A minibinder for TusB, mutant by mutant

A phenylalanine on a helix of TusB, a protein from Vibrionaceae, sat amid greasy and acidic side chains at the site faced by an 85-residue minibinder. All structures and binding outcomes here came from computation, not measurement.

Target: MLHIVKSLNKLDLALQYRLNGDDILLVESATYAGNPKYYRHALLKRVLDNVFLLEEDVIARGILNLISDHISLISFDDFVELTAKHAQSISW

Starting binder: QIPLDPGAQADLEDILRMGLFLLSKEGKATVTRGDLNDMEKKFNDYKKKYKKKIPNSKDNEILYKAILRAANGALKIVKILKKQQ

In silico complex, binder last:
Amino acid sequence: MLHIVKSLNKLDLALQYRLNGDDILLVESATYAGNPKYYRHALLKRVLDNVFLLEEDVIARGILNLISDHISLISFDDFVELTAKHAQSISW
Amino acid sequence: QIPLDPGAQADLEDILRMGLFLLSKEGKATVTRGDLNDMEKKFNDYKKKYKKKIPNSKDNEILYKAILRAANGALKIVKILKKQQ
Repeated sequence: MLHIVKSLNKLDLALQYRLNGDDILLVESATYAGNPKYYRHALLKRVLDNVFLLEEDVIARGILNLISDHISLISFDDFVELTAKHAQSISW
Repeated sequence: QIPLDPGAQADLEDILRMGLFLLSKEGKATVTRGDLNDMEKKFNDYKKKYKKKIPNSKDNEILYKAILRAANGALKIVKILKKQQ
């Protein structure tokens, strides 16, 4: 399943519902979770292989240089491939 | 996070919102062929608008290129949905 997380206050709940093999895409204001200074940034450590930030949202918010090097950015152009990997998606 | 071109930021957010809607269960169930044609025109118009701005861009080049990538992704979604109708 693909979890699309739109806000920081939903990230914890999305992580609780996540099963092995689920991917997480952070969009909109939730992209700030990629900044190591976000106080709950450590929640991402055990899911680093499956968490992605929408690159265009990061750029629009001017935070590209604040994002941890360990977290993958995905362009919207390549996002379609991530949705094809999963049969279902859920928005948070 | 001060946007250098608030109009371009708003256009990028519009593209991303529409693209995510098209991928949703609600979007797939409700969009018509006519809606998809209108969206395709809108995404192509965004591409034309921002391609023209890139040669003279200074601090906004990254933002304008992000708009082109977002519009390209949204157009891929439209093509997929048209084949399913």

The binder met target Phe76 and its surroundings with its first and fourth helices. Below, residues are the binder's unless marked as the target's. Each mutant was built on and compared with the baseline, the best design so far.

The first mutant was Leu63→Met + Ala70→Met + Gly73→Met. Leu63 had grazed target Ile59 and Ala60, Ala70 target Glu56 and Phe76, and Gly73 target Phe76, Asp77 and Val80. The predicted hold was far looser. No reliable pose emerged, perhaps because the fourth helix lacked room for so much added bulk.

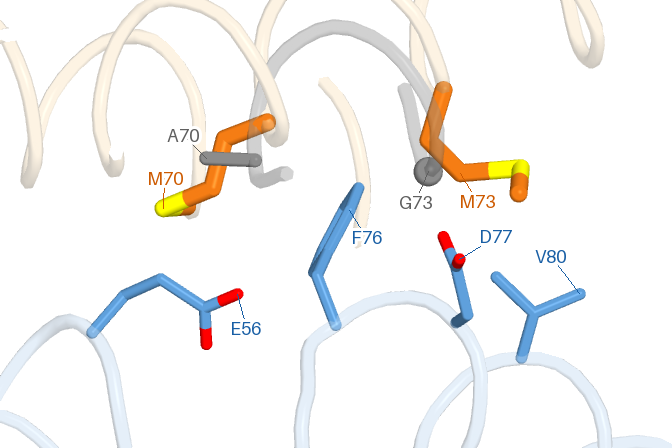
Gly73→Met and Ala70→Met by target Glu56, Phe76, Asp77 and Val80, with old side chains gray, new ones orange and the target's blue. Dashes in these pictures mark polar contacts in a single prediction; the description keeps to bonds found in a majority of the models.

Leu63→Glu put a charge on that same light contact with target Ile59 and Ala60. Binding was expected to weaken. Glu63 only brushed target Ile59, while Leu12 lost target Ala60 and Ala66 lost target Ile59. A carboxylate probably suited this nonpolar patch poorly.

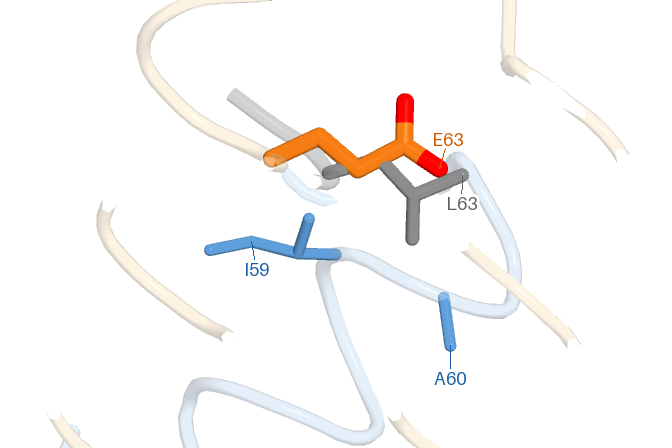
Leu63→Glu by target Ile59 and Ala60.

Gly19→Tyr + Ala66→Lys enlarged a glycine skimming target Phe76 and an alanine resting on target Ile59. The pair severely impaired predicted binding. The complex could not be placed with confidence, and either larger side chain might have crowded the interface.

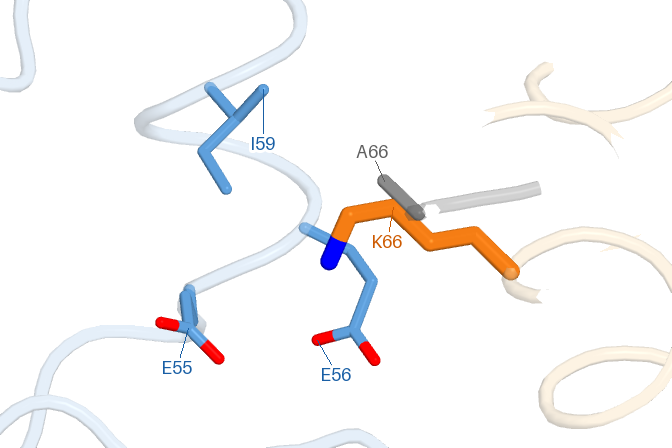
Ala66→Lys by target Glu55, Glu56 and Ile59.

Ile54→Lys altered a loop residue with no stable target contact. The computed outcome was a large improvement, and this became the baseline. Lys54 made no stable contact either, but Leu63 now packed against target Ile59. The effect was presumably indirect, perhaps through the loop's shape or added positive charge facing an acidic site.

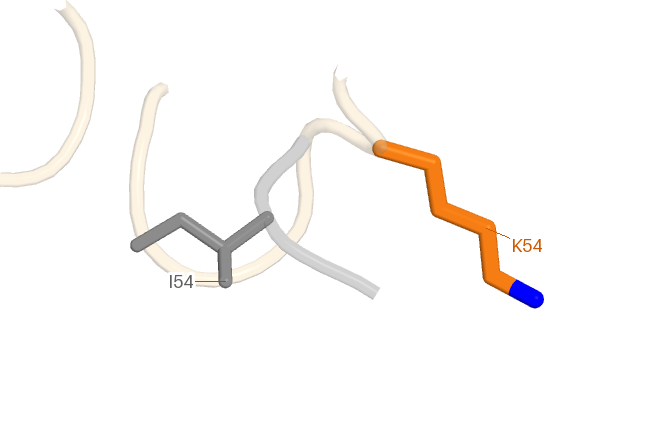
Ile54→Lys, with the old binder laid onto the new pose and no target residue near enough to draw.

In Glu13→Lys + Val31→Ala, the glutamate had formed a salt bridge with target Arg61, and the valine lay off the interface. Predicted association was favored over the baseline, so both were kept. Lys13 packed on target Ala60 and Arg61 despite the like charge, and Ala31 stayed clear. The packing may have outweighed the lost bridge, though neither substitution was tested alone.

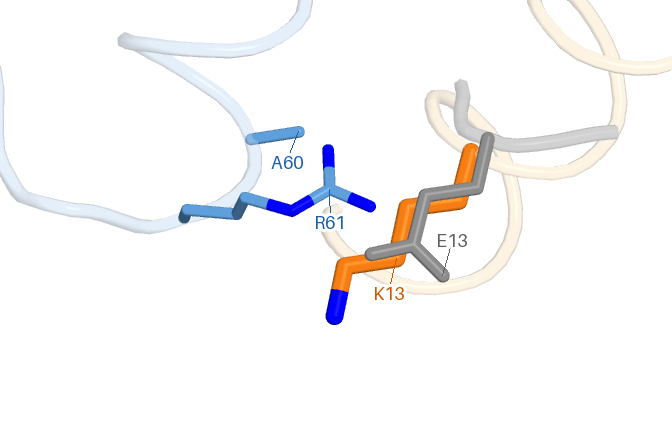
Glu13→Lys by target Ala60 and Arg61.

Leu12→Lys + Lys76→Arg + Ile77→Leu changed the packing on target Glu56 and Ala60, the salt bridge to target Asp77, and the packing on target Phe76 and Val80, respectively. The modelled complex appeared far less stable, with no trustworthy pose. Burying a charge at position 12 was a plausible but unisolated cause.

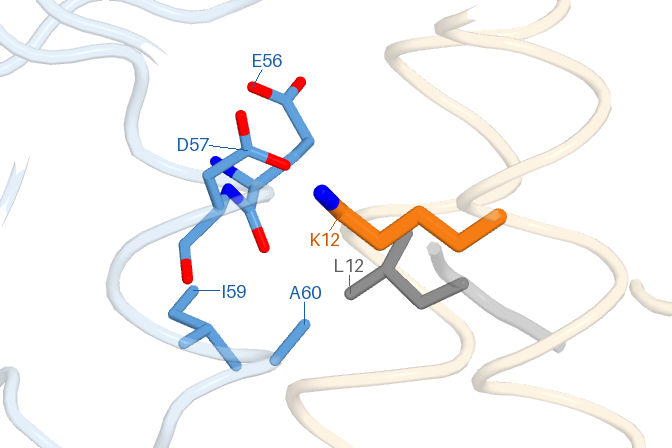
Leu12→Lys by target Glu56, Asp57, Ile59 and Ala60.

Next came Leu4→Met + Gln9→Tyr + Ala70→Glu. Leu4 had brushed target Ile59 and Gly62, Gln9 had hydrogen-bonded to the backbone of target Ala60, and Ala70 had grazed target Glu56 and Phe76. The predicted grip was much looser. The binder shifted: Met4 lost contact, Tyr9 reached target Asp77 and Val80, and Glu70 met target Thr83 and Ser89. These contacts apparently could not replace the hold on target Ala60, which Leu12 and Lys13 also left.

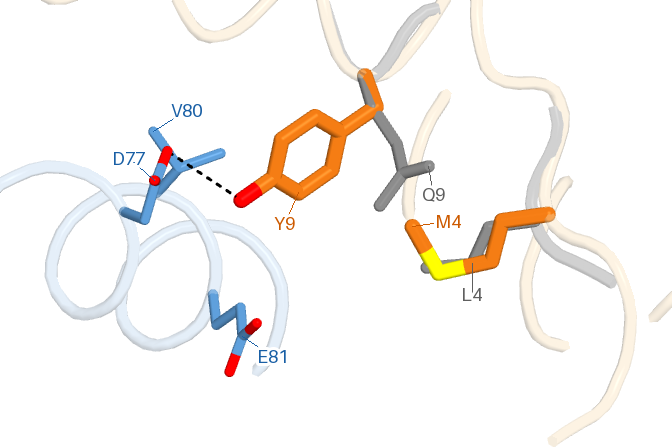
Gln9→Tyr and Leu4→Met with target Asp77, Val80 and Glu81, the old binder laid onto the new pose.

Ile2→Pro replaced a loop residue that had no lasting target contact. Binding was expected to persist essentially unchanged. Pro2 also stayed off the target, and the baseline stood.

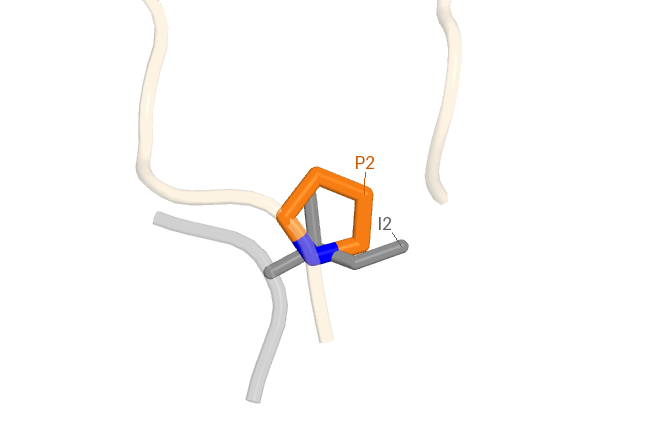
Ile2→Pro, with no target residue near enough to draw.

In Lys13→Glu + Leu23→Phe + Lys76→Ala, the old residues had engaged target Ala60 and Arg61, target Phe79 and Val80, and target Asp77, respectively. The combination impaired predicted binding. Glu13 regained its bridge to target Arg61 and Phe23 packed on target Phe79 and Thr83, but Ala76 lost contact. Giving up the bridge to target Asp77 may have contributed.

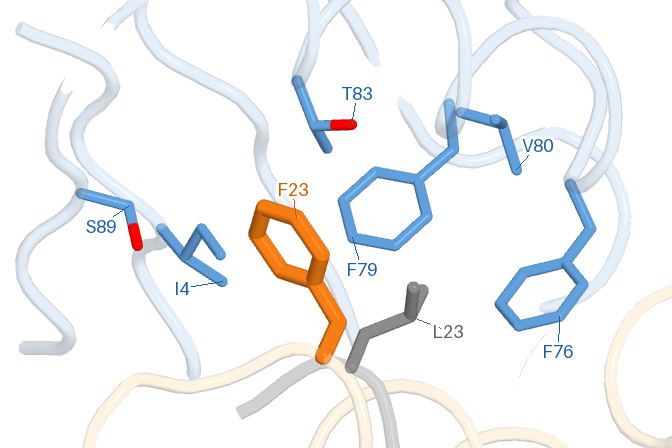
Leu23→Phe by target Phe76, Phe79, Val80 and Thr83.

Asp14→Glu + Lys41→Glu + Ile77→Val changed two residues away from the target and one packed on target Phe76 and Val80. The computed result was an improvement, and all three joined the baseline. The glutamates made no stable contact, Val77 touched the same partners only lightly, and the charge of Lys13 no longer sat close to target Arg61. Eased repulsion may have helped, but no single substitution could be credited.

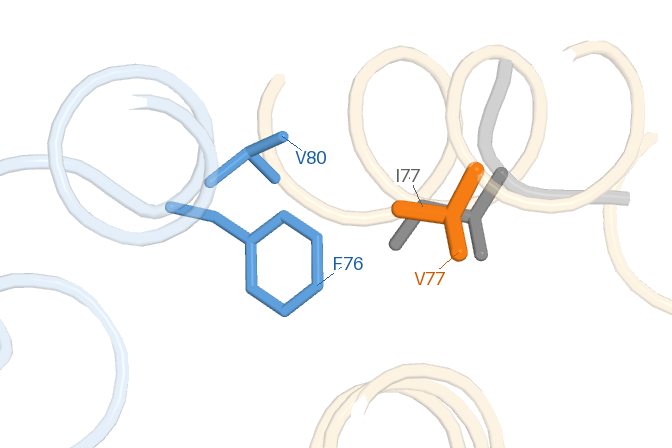
Ile77→Val by target Phe76 and Val80.

Pro55→Ala changed a loop position with no stable target contact. Predicted association was on par with the baseline, which was retained. Ala55 likewise stayed clear, suggesting that the proline's rigidity mattered little.

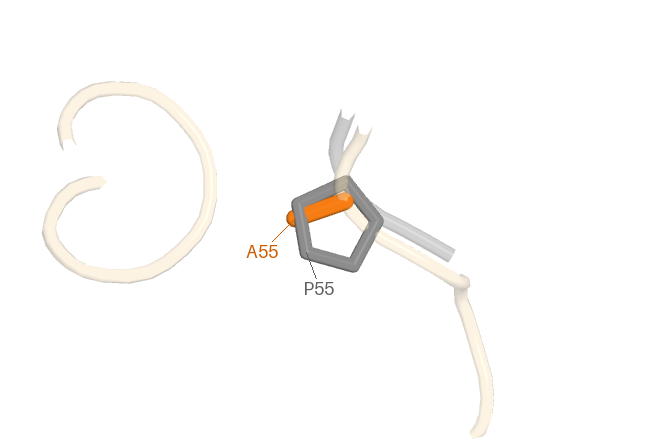
Pro55→Ala, with no target residue near enough to draw.

Leu12→Ile + Ala66→Glu + Lys76→Arg altered the contacts with target Glu56 and Ala60, target Ile59, and target Asp77, respectively. The modelled complex looked much less stable. Ile12 and Arg76 kept their partners, but Glu66, still on target Ile59, lay near target Glu55 and Glu56, and Arg69 lost its bridge to the latter. Repulsion between acids was the likeliest explanation.

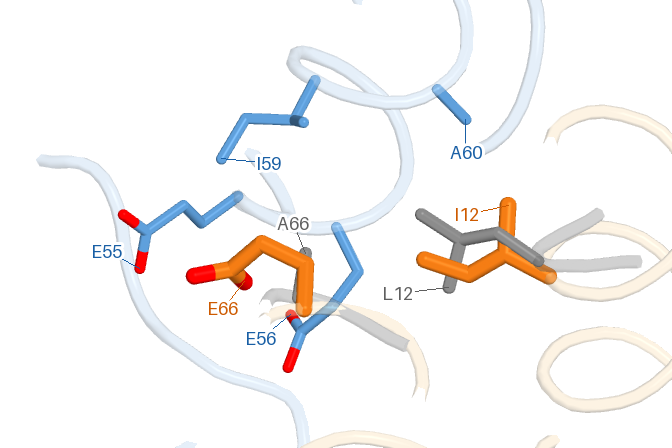
Ala66→Glu and Leu12→Ile by target Glu55, Glu56, Ile59 and Ala60.

Leu4→Phe + Leu12→Phe + Leu63→Thr replaced leucines that had brushed target Ile59 and Gly62, packed on target Glu56 and Ala60, and packed on target Ile59, respectively. The predicted hold was far looser, and no dependable pose was found. The rings may have been too bulky, or threonine too small and polar.

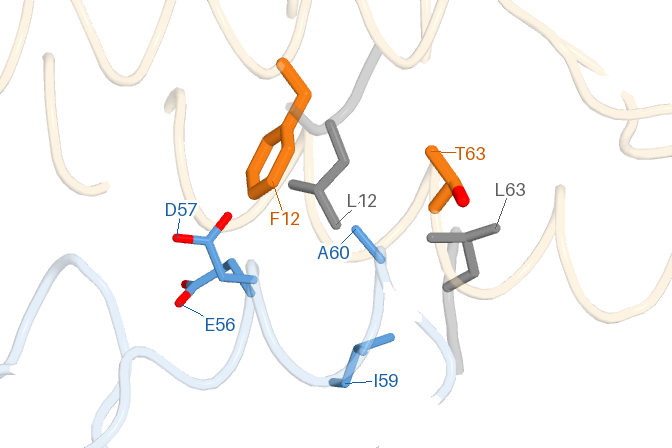
Leu12→Phe and Leu63→Thr by target Glu56, Asp57, Ile59 and Ala60.

In Pro3→Lys + Leu23→Phe + Gly73→Ser, Pro3 had been off the interface, Leu23 on target Phe76, Phe79 and Val80, and Gly73 lightly against target Phe76 and Asp77. Binding was expected to weaken. Lys3 stayed clear, Phe23 added target Thr83, and Ser73 packed on target Phe76 and hydrogen-bonded to target Asp77. The gains did not explain the decline, though Lys13 again approached the charge of target Arg61.

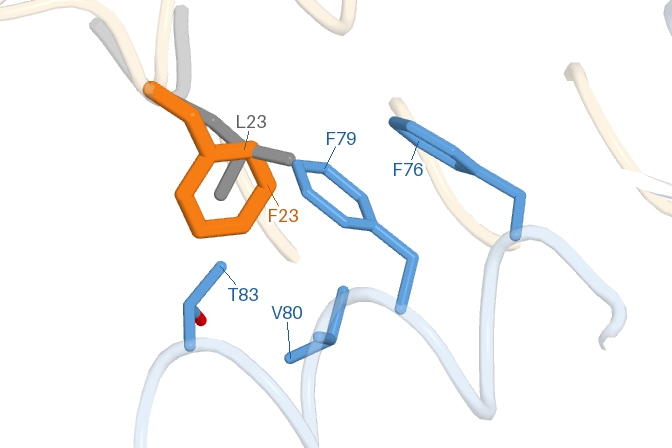
Leu23→Phe by target Phe76, Phe79, Val80 and Thr83.

Gln9→Ile replaced the amide that hydrogen-bonded to the backbone of target Ala60. It impaired predicted binding. Ile9 merely grazed that alanine, and the charge of Lys13 drew near target Arg61. Isoleucine's side chain cannot hydrogen-bond, which probably accounted for the loss.

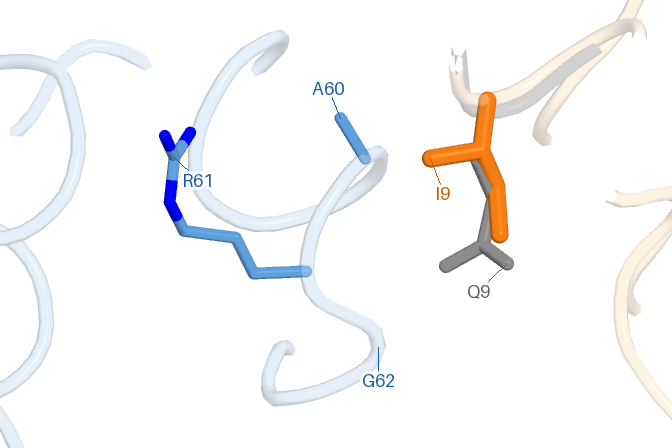
Gln9→Ile by target Ala60, Arg61 and Gly62.

Ala70→Met, on its own, lengthened a side chain grazing target Glu56 and Phe76. The computed outcome was essentially no change, so the baseline stayed. Met70 packed on both without evident benefit. Its fit suggested that the first mutant's trouble involved the other methionines.

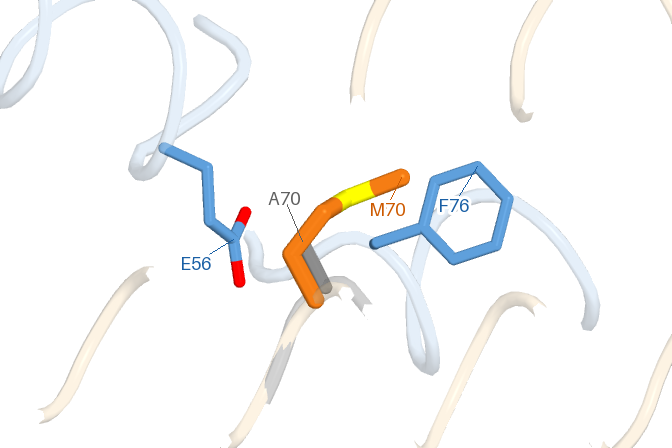
Ala70→Met by target Glu56 and Phe76.

Leu4→Gln + Gly73→Gln changed light contacts with target Ile59 and Gly62, and with target Phe76 and Asp77, respectively. Predicted association was disfavored relative to the baseline. Gln4 kept the same light touch, while Gln73 packed on target Phe76 and Asp77, and Lys76 lost its salt bridge. Gln73 may have obstructed that pairing.

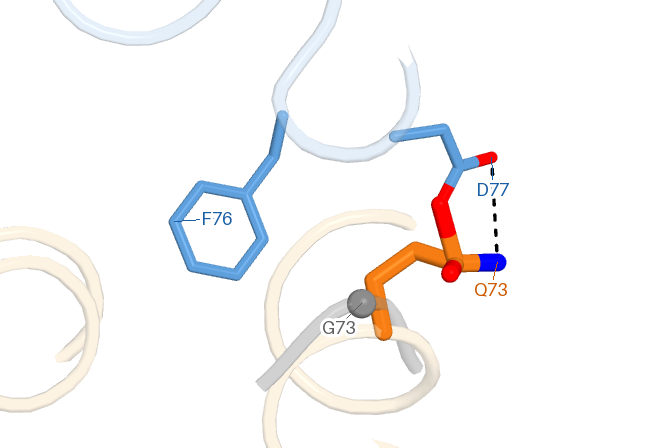
Gly73→Gln by target Phe76 and Asp77.

The best design thus carried Glu13→Lys + Asp14→Glu + Val31→Ala + Lys41→Glu + Ile54→Lys + Ile77→Val. It had a confidently modelled interface and was predicted to bind far better than the start.

Final binder: QIPLDPGAQADLKEILRMGLFLLSKEGKATATRGDLNDMEEKFNDYKKKYKKKKPNSKDNEILYKAILRAANGALKVVKILKKQQ

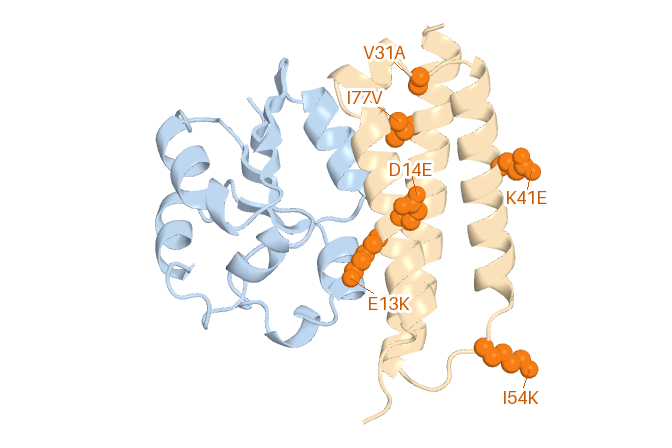
The final complex, with the target pale blue, the binder pale orange and side chains that differ from the start as orange spheres.

The predictions favored a nonpolar core: Leu12 on target Glu56 and Ala60, Leu16, Leu20 and Leu23 across target Phe76 and Phe79, and Ile62, Leu63 and Ala66 around target Ile59. Beside it they favored a hydrogen-bonding Gln9 at the backbone of target Ala60, and positive side chains at the acids, with Arg69 meeting target Glu55 and Glu56 and Lys76 meeting target Asp77. Lys54 helped from outside the interface, while Lys13 and Val77 were favored only as parts of combinations.

They disfavored an acid at position 63 and isoleucine at 9. Mutants that replaced Leu4, Leu12 or Leu23, enlarged Gly19 or Gly73, or charged position 66 also fell behind, though always alongside other substitutions. Overall, the predictions favored keeping the small residues small and the polar pairings intact over adding bulk for more contact.